# A nanobody against a bacterial YCII-related protein

This site on a bacterial YCII-related domain-containing protein poses a problem of mixed chemistry. Its largely helical surface sets tryptophan, leucine and isoleucine among histidines and charged residues. A binder has to cover greasy side chains without stripping their polar neighbours of water and leaving them unpartnered.

Target sequence: MPVYVITYEHPNEAGWHEHLGPHIDWLRAQLSDGSLLASGPLTDASQKEALLIINAPDRTVLDTLIRKDPYATEGLIENMVVREWDPIFGAFNEHSSMPG

Starting nanobody: QVQLVESGGGSVQAGGSLRLSCAASGYNFRIFYAGWFRQAPGKEREGVAALSSSYGSTYYADSVKGRFTVSLDNAKNTVYLQMNSLKPEDTALYYCAAYIIILPPGGQNTLDEYWGQGTQVTVSA

A model of the two together, with the target as the first chain:
């Protein structure tokens, strides 16, 4: 099952603060079902950015999951980049094409 | 568990100032996001001011911009609300709330929401 690395910016500070609670609820749901492998802010960026690492069957399922994020439904996400990643070394190796 | 305890509420005349404090206590935690909410009788609770520890950014409701300042003392795990130029419409029960990262030894970090019990602010005309 593919692993996706997602980065995005959320420059609307008022919107971010207003919808943080529902966004955290969405993050917890993805953690609970095992699809979200990691999440956190990118602390060295000049813009407010976040990184997500998500395990999903394909890009269509991934896009469906992302569209349910309250930040997405409220139009707060900008400059989103999605790349497929094979974690052949390190802490995420169990999700690689080459586990072991 | 983490507990949030507010203090500093009270009565003041319009134009006065108050400083609210919210002390977080517990084992092996960090404040991710913290803020102040208020609720007047018969009204819905509203966000007043907030601070993101990761980004260092602050947010203020339009009704308090320029009058209130939120801050965090990481060494004391204490969130402050400095309230200046107080108005009668600022009268409310003020709550501290935070999303707190719990850091268990050898375990997975969690992020949970915590609320204080509230402190009353009354501003007389």
């Amino acid at each position: 099952m593919p692993v996706y690395v997602i980065t995005y910016e959320h420059p609307n500070e008022a919107g971010w603060h207003e919808h943080l609670g529902p966004h955290i609820d969405w993050l917890r749901a993805q953690l609970s079902d095992g699809s979200l492998l990691a999440s956190g802010p990118l602390t060295d960026a000049s813009q407010k950015e976040a990184l997500l690492i998500i395990n999903a069957p394909d890009r269509t399922v991934l896009d469906t999951l992302i569209r349910k994020d309250p930040y997405a439904t409220e139009g707060l996400i900008e400059n989103m980049v999605v790349r497929e990643w094979d974690p052949i070394f390190g802490a995420f190796n169990e999700h690689s094409s080459m586990p072991g | 568990q983490v507990q949030l305890v507010e203090s500093g509420g009270g009565s003041v005349q319009a134009g006065g100032s108050l400083r609210l404090s919210c002390a977080a206590s517990g084992y092996n935690f960090r404040i991710f996001y913290a803020g102040w909410f208020r609720q007047a009788p018969g009204k819905e609770r509203e966000g007043v001011a907030a601070l993101s520890s990761s980004y260092g950014s602050t947010y203020y409701a339009d009704s308090v911009k320029g009058r209130f300042t939120v801050s965090l003392d990481n060494a004391k795990n204490t969130v402050y609300l400095q309230m200046n130029s107080l108005k009668p419409e600022d009268t409310a029960l003020y709550y501290c709330a935070a999303y707190i990262i719990i850091l268990p030894p050898g375990g997975q970090n969690t992020l949970d929401e915590y609320w204080g019990q509230g402190t009353q602010v009354t501003v007389s005309a």

Every structure and change in binding described here is a computational prediction rather than an experimental observation. Residues are numbered sequentially along each chain, not by an antibody scheme. All replacements are in the binder, and each mutant is built from, and compared with, the best design so far.

## CDR2 and the CDR3 flank

The paired replacements S54->V and Y59->M, in CDR2, are predicted to help binding. The starting design cannot be placed reliably on the target, whereas this mutant settles with V54 against the target's P41 and M59 against its A14 and H17. Nonpolar side chains plausibly suit these surfaces, though neither replacement can be credited alone. Both are carried forward.

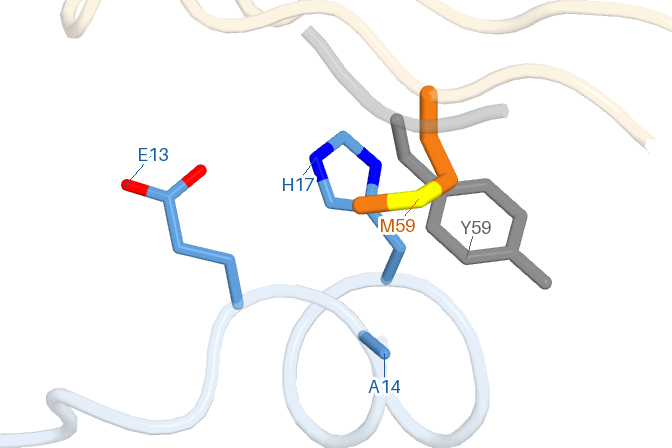
Y59->M is shown near target E13, A14 and H17, with the old side chain gray, the new one orange and target residues blue. The close-ups each come from a single predicted structure, whose polar contacts are dashed; the description keeps to bonds found in a majority of the models.

The mutant with Q108->L and N109->Y, in CDR3, is expected to be much less able to bind. Neither original residue touches the target consistently, yet the binder's placement becomes uncertain. The contacts do not explain this loss.

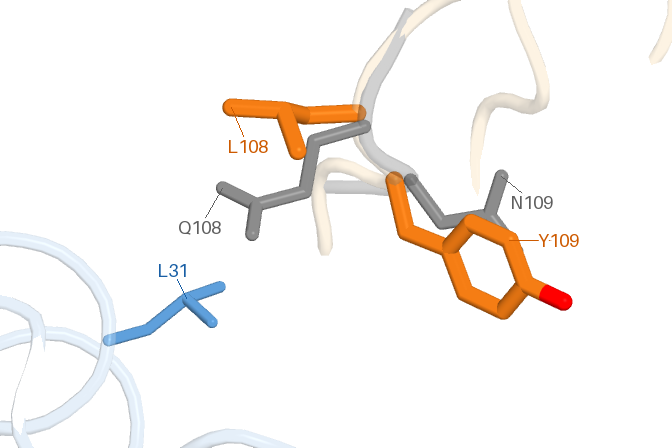
Q108->L and N109->Y are overlaid on the earlier design's pose, near target L31.

## Along the target's helical face

The thing to know about S52->P in CDR2 with Y99->F in CDR3 is that the pair greatly weakens the modelled interaction. Beforehand, S52 rests against the target's W16 and Y99 against its G21 and I24; afterwards, no dependable arrangement emerges. Proline may distort the loop, the tyrosine hydroxyl may matter, or both.

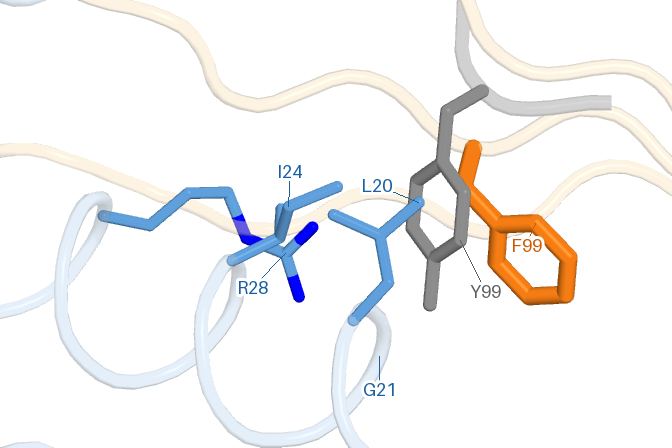
Y99->F is overlaid on the earlier design's pose, with target L20, G21, I24 and R28.

For L111->V in CDR3, the predicted binding outcome is a loss. L111 lies against the target's I24, and its backbone hydrogen-bonds to the target's R28. With valine the pose is uncertain, perhaps because the shorter side chain reaches I24 less well.

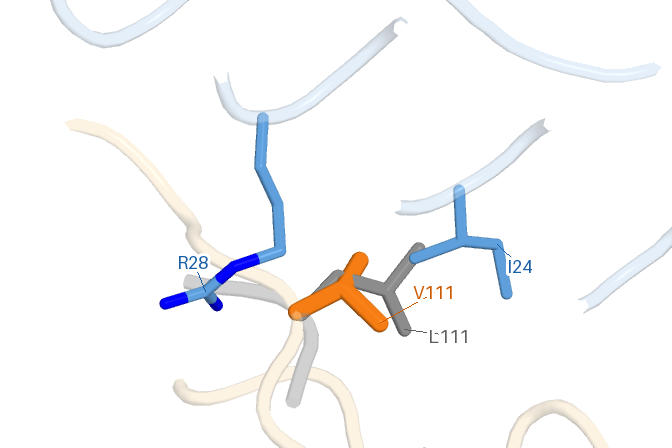
L111->V is shown beside target I24 and R28.

Together, Y33->H in CDR1 and Y99->I in CDR3 leave a much weaker predicted binder. Y33 ordinarily contacts the target's W16, H17 and L20 and hydrogen-bonds to that histidine, while Y99 covers its G21 and I24. Without these two broad rings the binder has no reliable placement, but the blame cannot be apportioned.

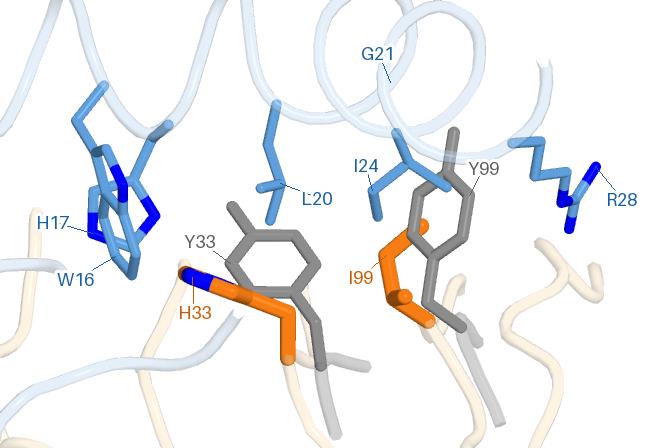
Y33->H and Y99->I are shown with target W16, H17, L20, G21, I24 and R28.

## The patch around the target's W16 and P41

Combining Y55->W in CDR2 with N109->S in CDR3 helps predicted binding. Like the tyrosine, W55 lies against the target's H10, W16, P41 and K48, but it gives up hydrogen bonds to H10 and to the backbone of the target's E49. S109 grazes the target's L31, whereas N109 has no lasting contact. The larger ring may repay the lost bonds by covering the patch better, although the serine could also contribute. Both replacements join the best design so far.

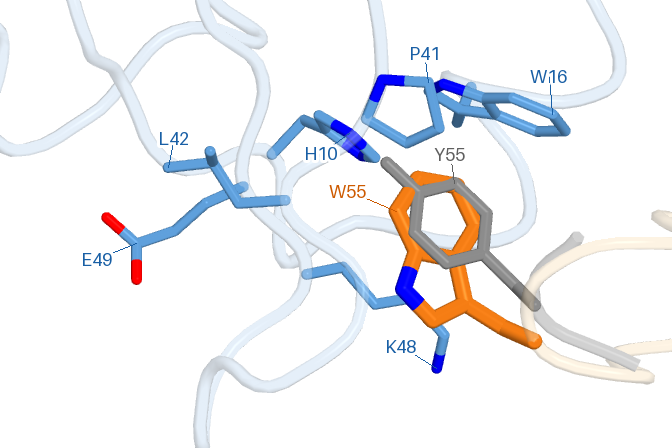
Y55->W is shown among target H10, W16, P41, L42, K48 and E49.

The mutant with W55->Y and the CDR3 replacement I102->P is expected to bind far less well. Y55 recovers its earlier hydrogen bonds, and position 102 has no steady partner with either side chain. Meanwhile, the binder's F32 trades the target's L20 for P41. Proline may reshape CDR3 and disturb its neighbours, but its effect cannot be separated from the reversion.

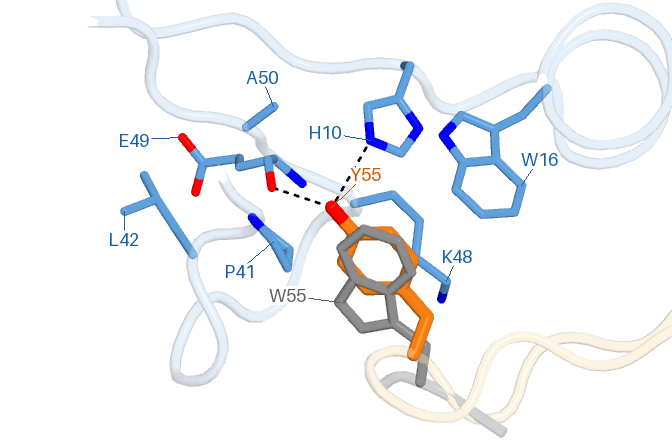
W55->Y is shown with target residues including H10, W16, P41, K48 and E49.

## The helical stretch from the target's W16 to R28

On its own, Y33->H greatly weakens the computed interaction. Histidine keeps the hydrogen bond to the target's H17 and still touches its W16 and L20, but no longer nestles against H17. Elsewhere, binder F32 gains target P41, and binder Q108 loses target L31. The hydrogen bond alone seems insufficient without tyrosine's larger ring.

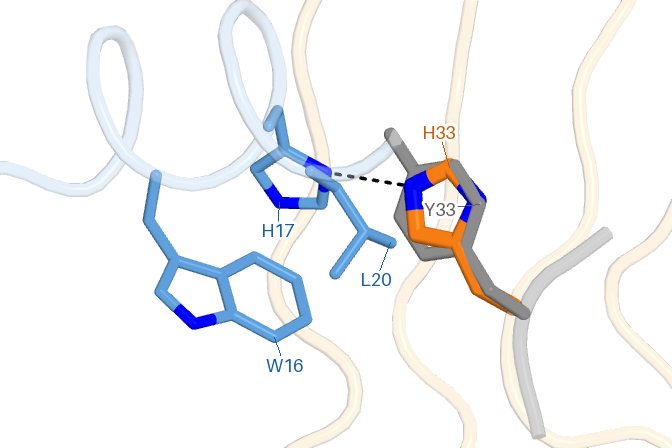
Y33->H is shown with target W16, H17 and L20.

For Y99->F alone, the predicted outcome is a large loss. Tyrosine lies over the target's I24 and G21, where the absence of a side chain leaves room for a ring. Phenylalanine keeps that ring, yet the pose becomes unreliable. This implicates the hydroxyl, although no hydrogen bond to the target accounts for its importance.

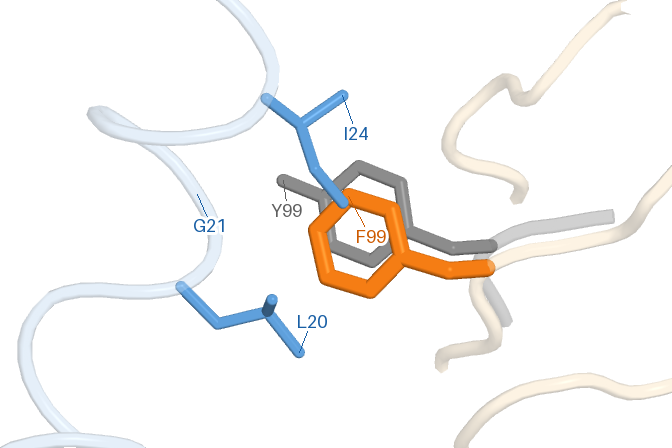
Y99->F is shown with target L20, G21 and I24.

T58->I in CDR2 with D112->A in CDR3 leaves a weaker predicted binder. Position 58 only brushes the target's H17 either way, while alanine removes the salt bridge from D112 to the target's R28. Binder S57 gains a hydrogen bond to target E13. The lost charge pair is the likelier cause, though this mutant does not isolate it.

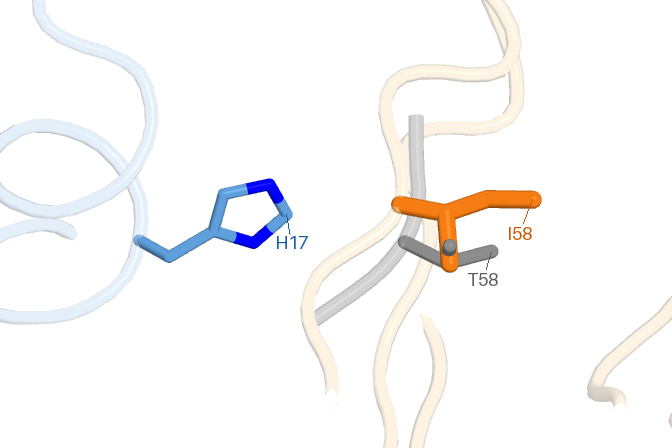
T58->I is shown beside target H17.

The Y99->T replacement is predicted to hurt binding badly, and the binder loses its well-defined position. Threonine has a hydroxyl, but holds it close to the backbone and probably cannot span the target's G21 and I24 as tyrosine does.

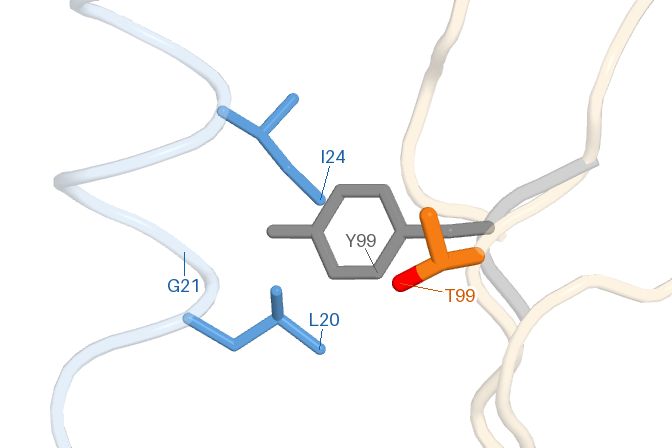
Y99->T is shown with target L20, G21 and I24.

The L111->A mutant is expected to be much less able to bind. A methyl group replaces the leucine side chain that meets the target's I24, and no trustworthy pose remains. Together with the valine result, this suggests that the position needs nonpolar reach.

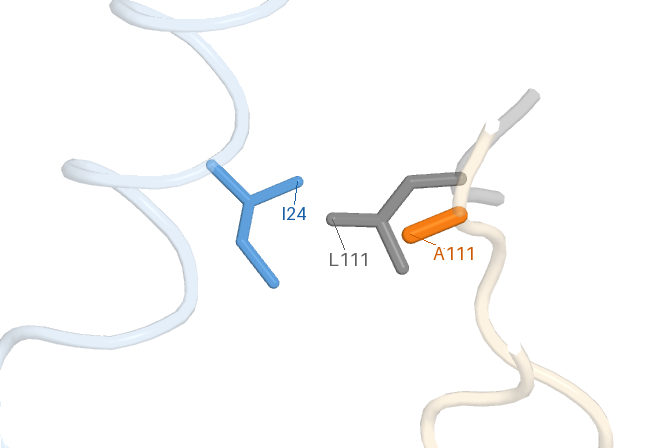
L111->A is shown beside target I24.

The thing to know about Y99->S is that it sharply weakens the modelled interaction. Serine offers little surface in place of the ring over the target's G21 and I24, and the placement is again uncertain. Ring and hydroxyl appear to be needed together.

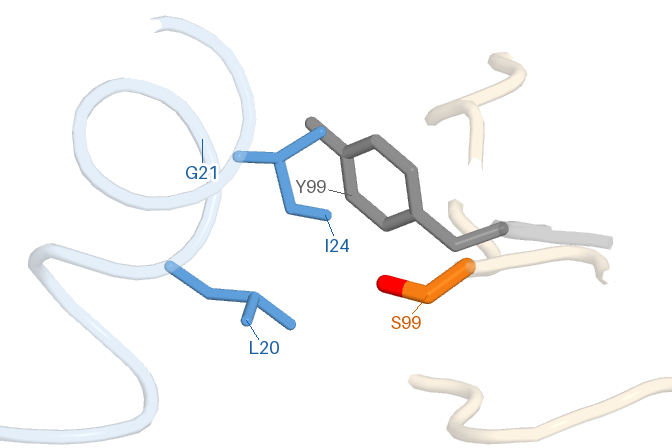
Y99->S is shown with target L20, G21 and I24.

For Y33->N with the CDR2 replacement S57->A, the computed binding outcome is a large loss. Both original residues hydrogen-bond to the target's H17, and Y33 also covers its W16 and L20. The mutant cannot be positioned with confidence, plausibly because it disturbs two partners of one histidine while removing an aromatic surface.

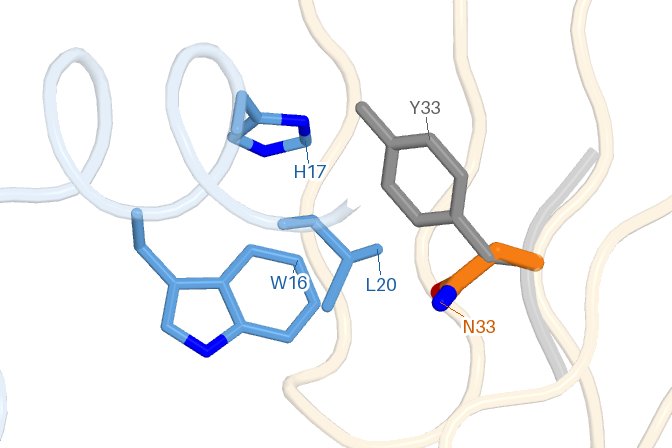
Y33->N is overlaid on the earlier design's pose, with target W16, H17 and L20.

D112->L leaves the nanobody a weaker predicted binder. The salt bridge to the target's R28 gives way to a glancing contact, while binder F32 picks up target P41. Leucine, like alanine, cannot balance arginine's positive charge, which supports a role for the acid here.

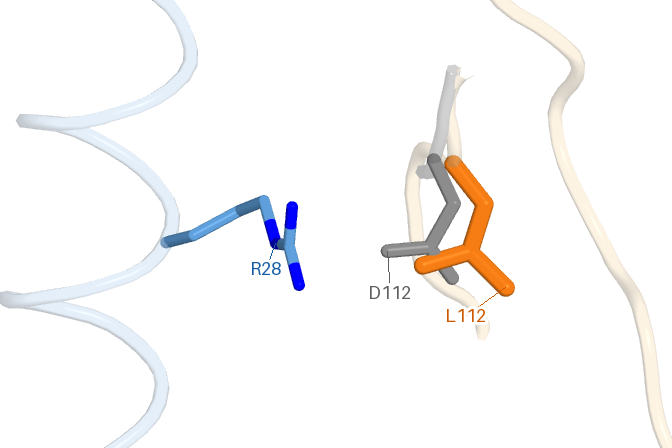
D112->L is shown beside target R28.

## Around the target's E13, W16 and H17

The S52->D replacement in CDR2 helps predicted binding. Aspartate rests against the target's W16, as serine does. The new contacts appear at binder S57, which adds a hydrogen bond to the target's E13 and a backbone hydrogen bond to its H17. Aspartate may therefore act indirectly, by steadying the loop. It is carried forward.

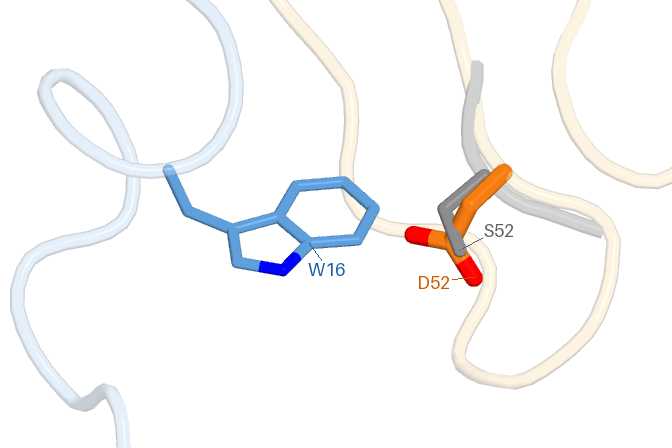
S52->D is shown beside target W16.

The Y33->I mutant is expected to bind far less well. Isoleucine still meets the target's W16 and L20, but loses both the close contact and the hydrogen bond with its H17. Binder S57 also loses a hydrogen bond to H17, and binder F32 parts from L20. Greasy bulk alone apparently cannot support this network.

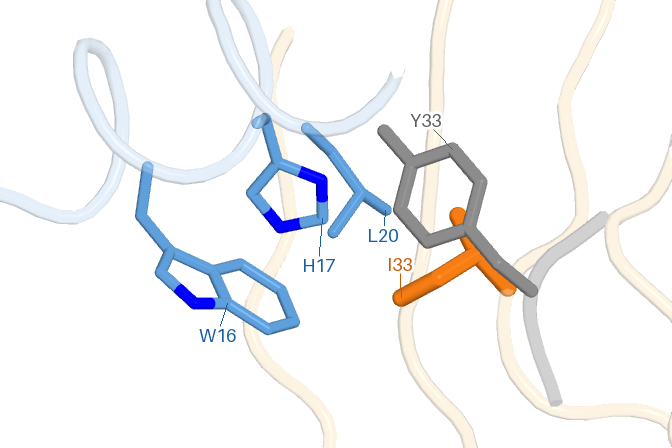
Y33->I is shown with target W16, H17 and L20.

S57->N weakens the modelled interaction. Asparagine touches and hydrogen-bonds to the target's E13, but drops serine's side-chain and backbone bonds to its H17. The smaller serine seems better sized to link those residues.

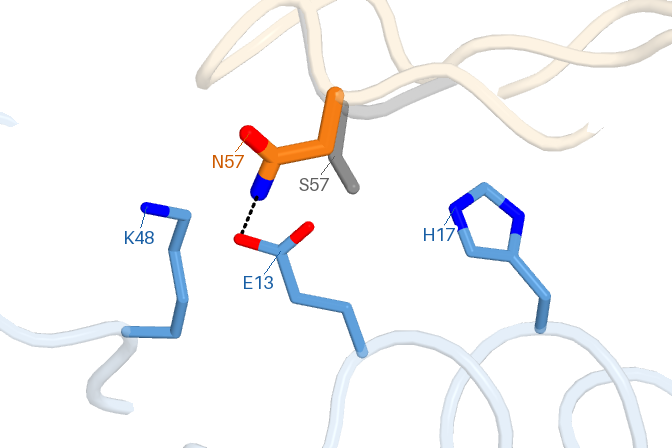
S57->N is shown with target E13, H17 and K48.

## The interface as a whole

The best design overall carries S52->D, S54->V, Y55->W, Y59->M and N109->S. It has a confidently modelled interface and is predicted to bind far better than the starting nanobody.

Final sequence: QVQLVESGGGSVQAGGSLRLSCAASGYNFRIFYAGWFRQAPGKEREGVAALDSVWGSTMYADSVKGRFTVSLDNAKNTVYLQMNSLKPEDTALYYCAAYIIILPPGGQSTLDEYWGQGTQVTVSA

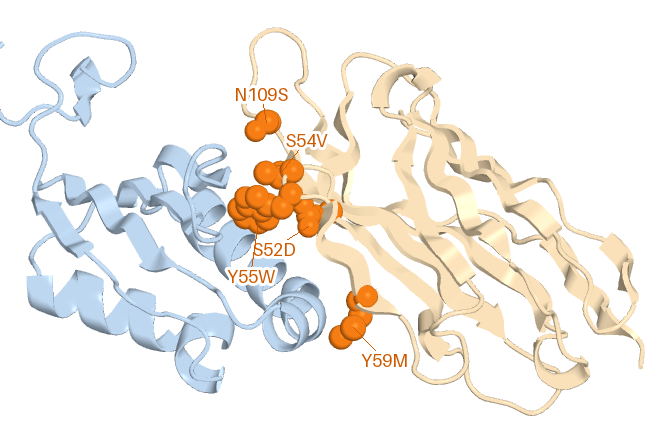
The final complex is shown with the target pale blue, the binder pale orange and side chains that differ from the start as orange spheres.

Along the target's helical face, the predictions favor tyrosine at binder positions 33 and 99. Y33 covers the target's W16, H17 and L20 while hydrogen-bonding to H17, and Y99 lies over its G21 and I24. Further along, they favor leucine's reach at 111 for the target's I24 and a negative charge at 112 for its R28.

In CDR2, the predictions favor aspartate at 52 and a small hydrogen-bonding serine at 57, linking the target's E13 and H17. V54, W55 and M59 supply nonpolar contact, although each is supported only as part of a pair of replacements.

The same predictions argue against replacing either tyrosine, even with phenylalanine at 99, and against shortening L111, making position 112 nonpolar or enlarging S57. Loop prolines and bulky hydrophobic residues at 108 and 109 also warrant caution, though that evidence comes only from double mutants.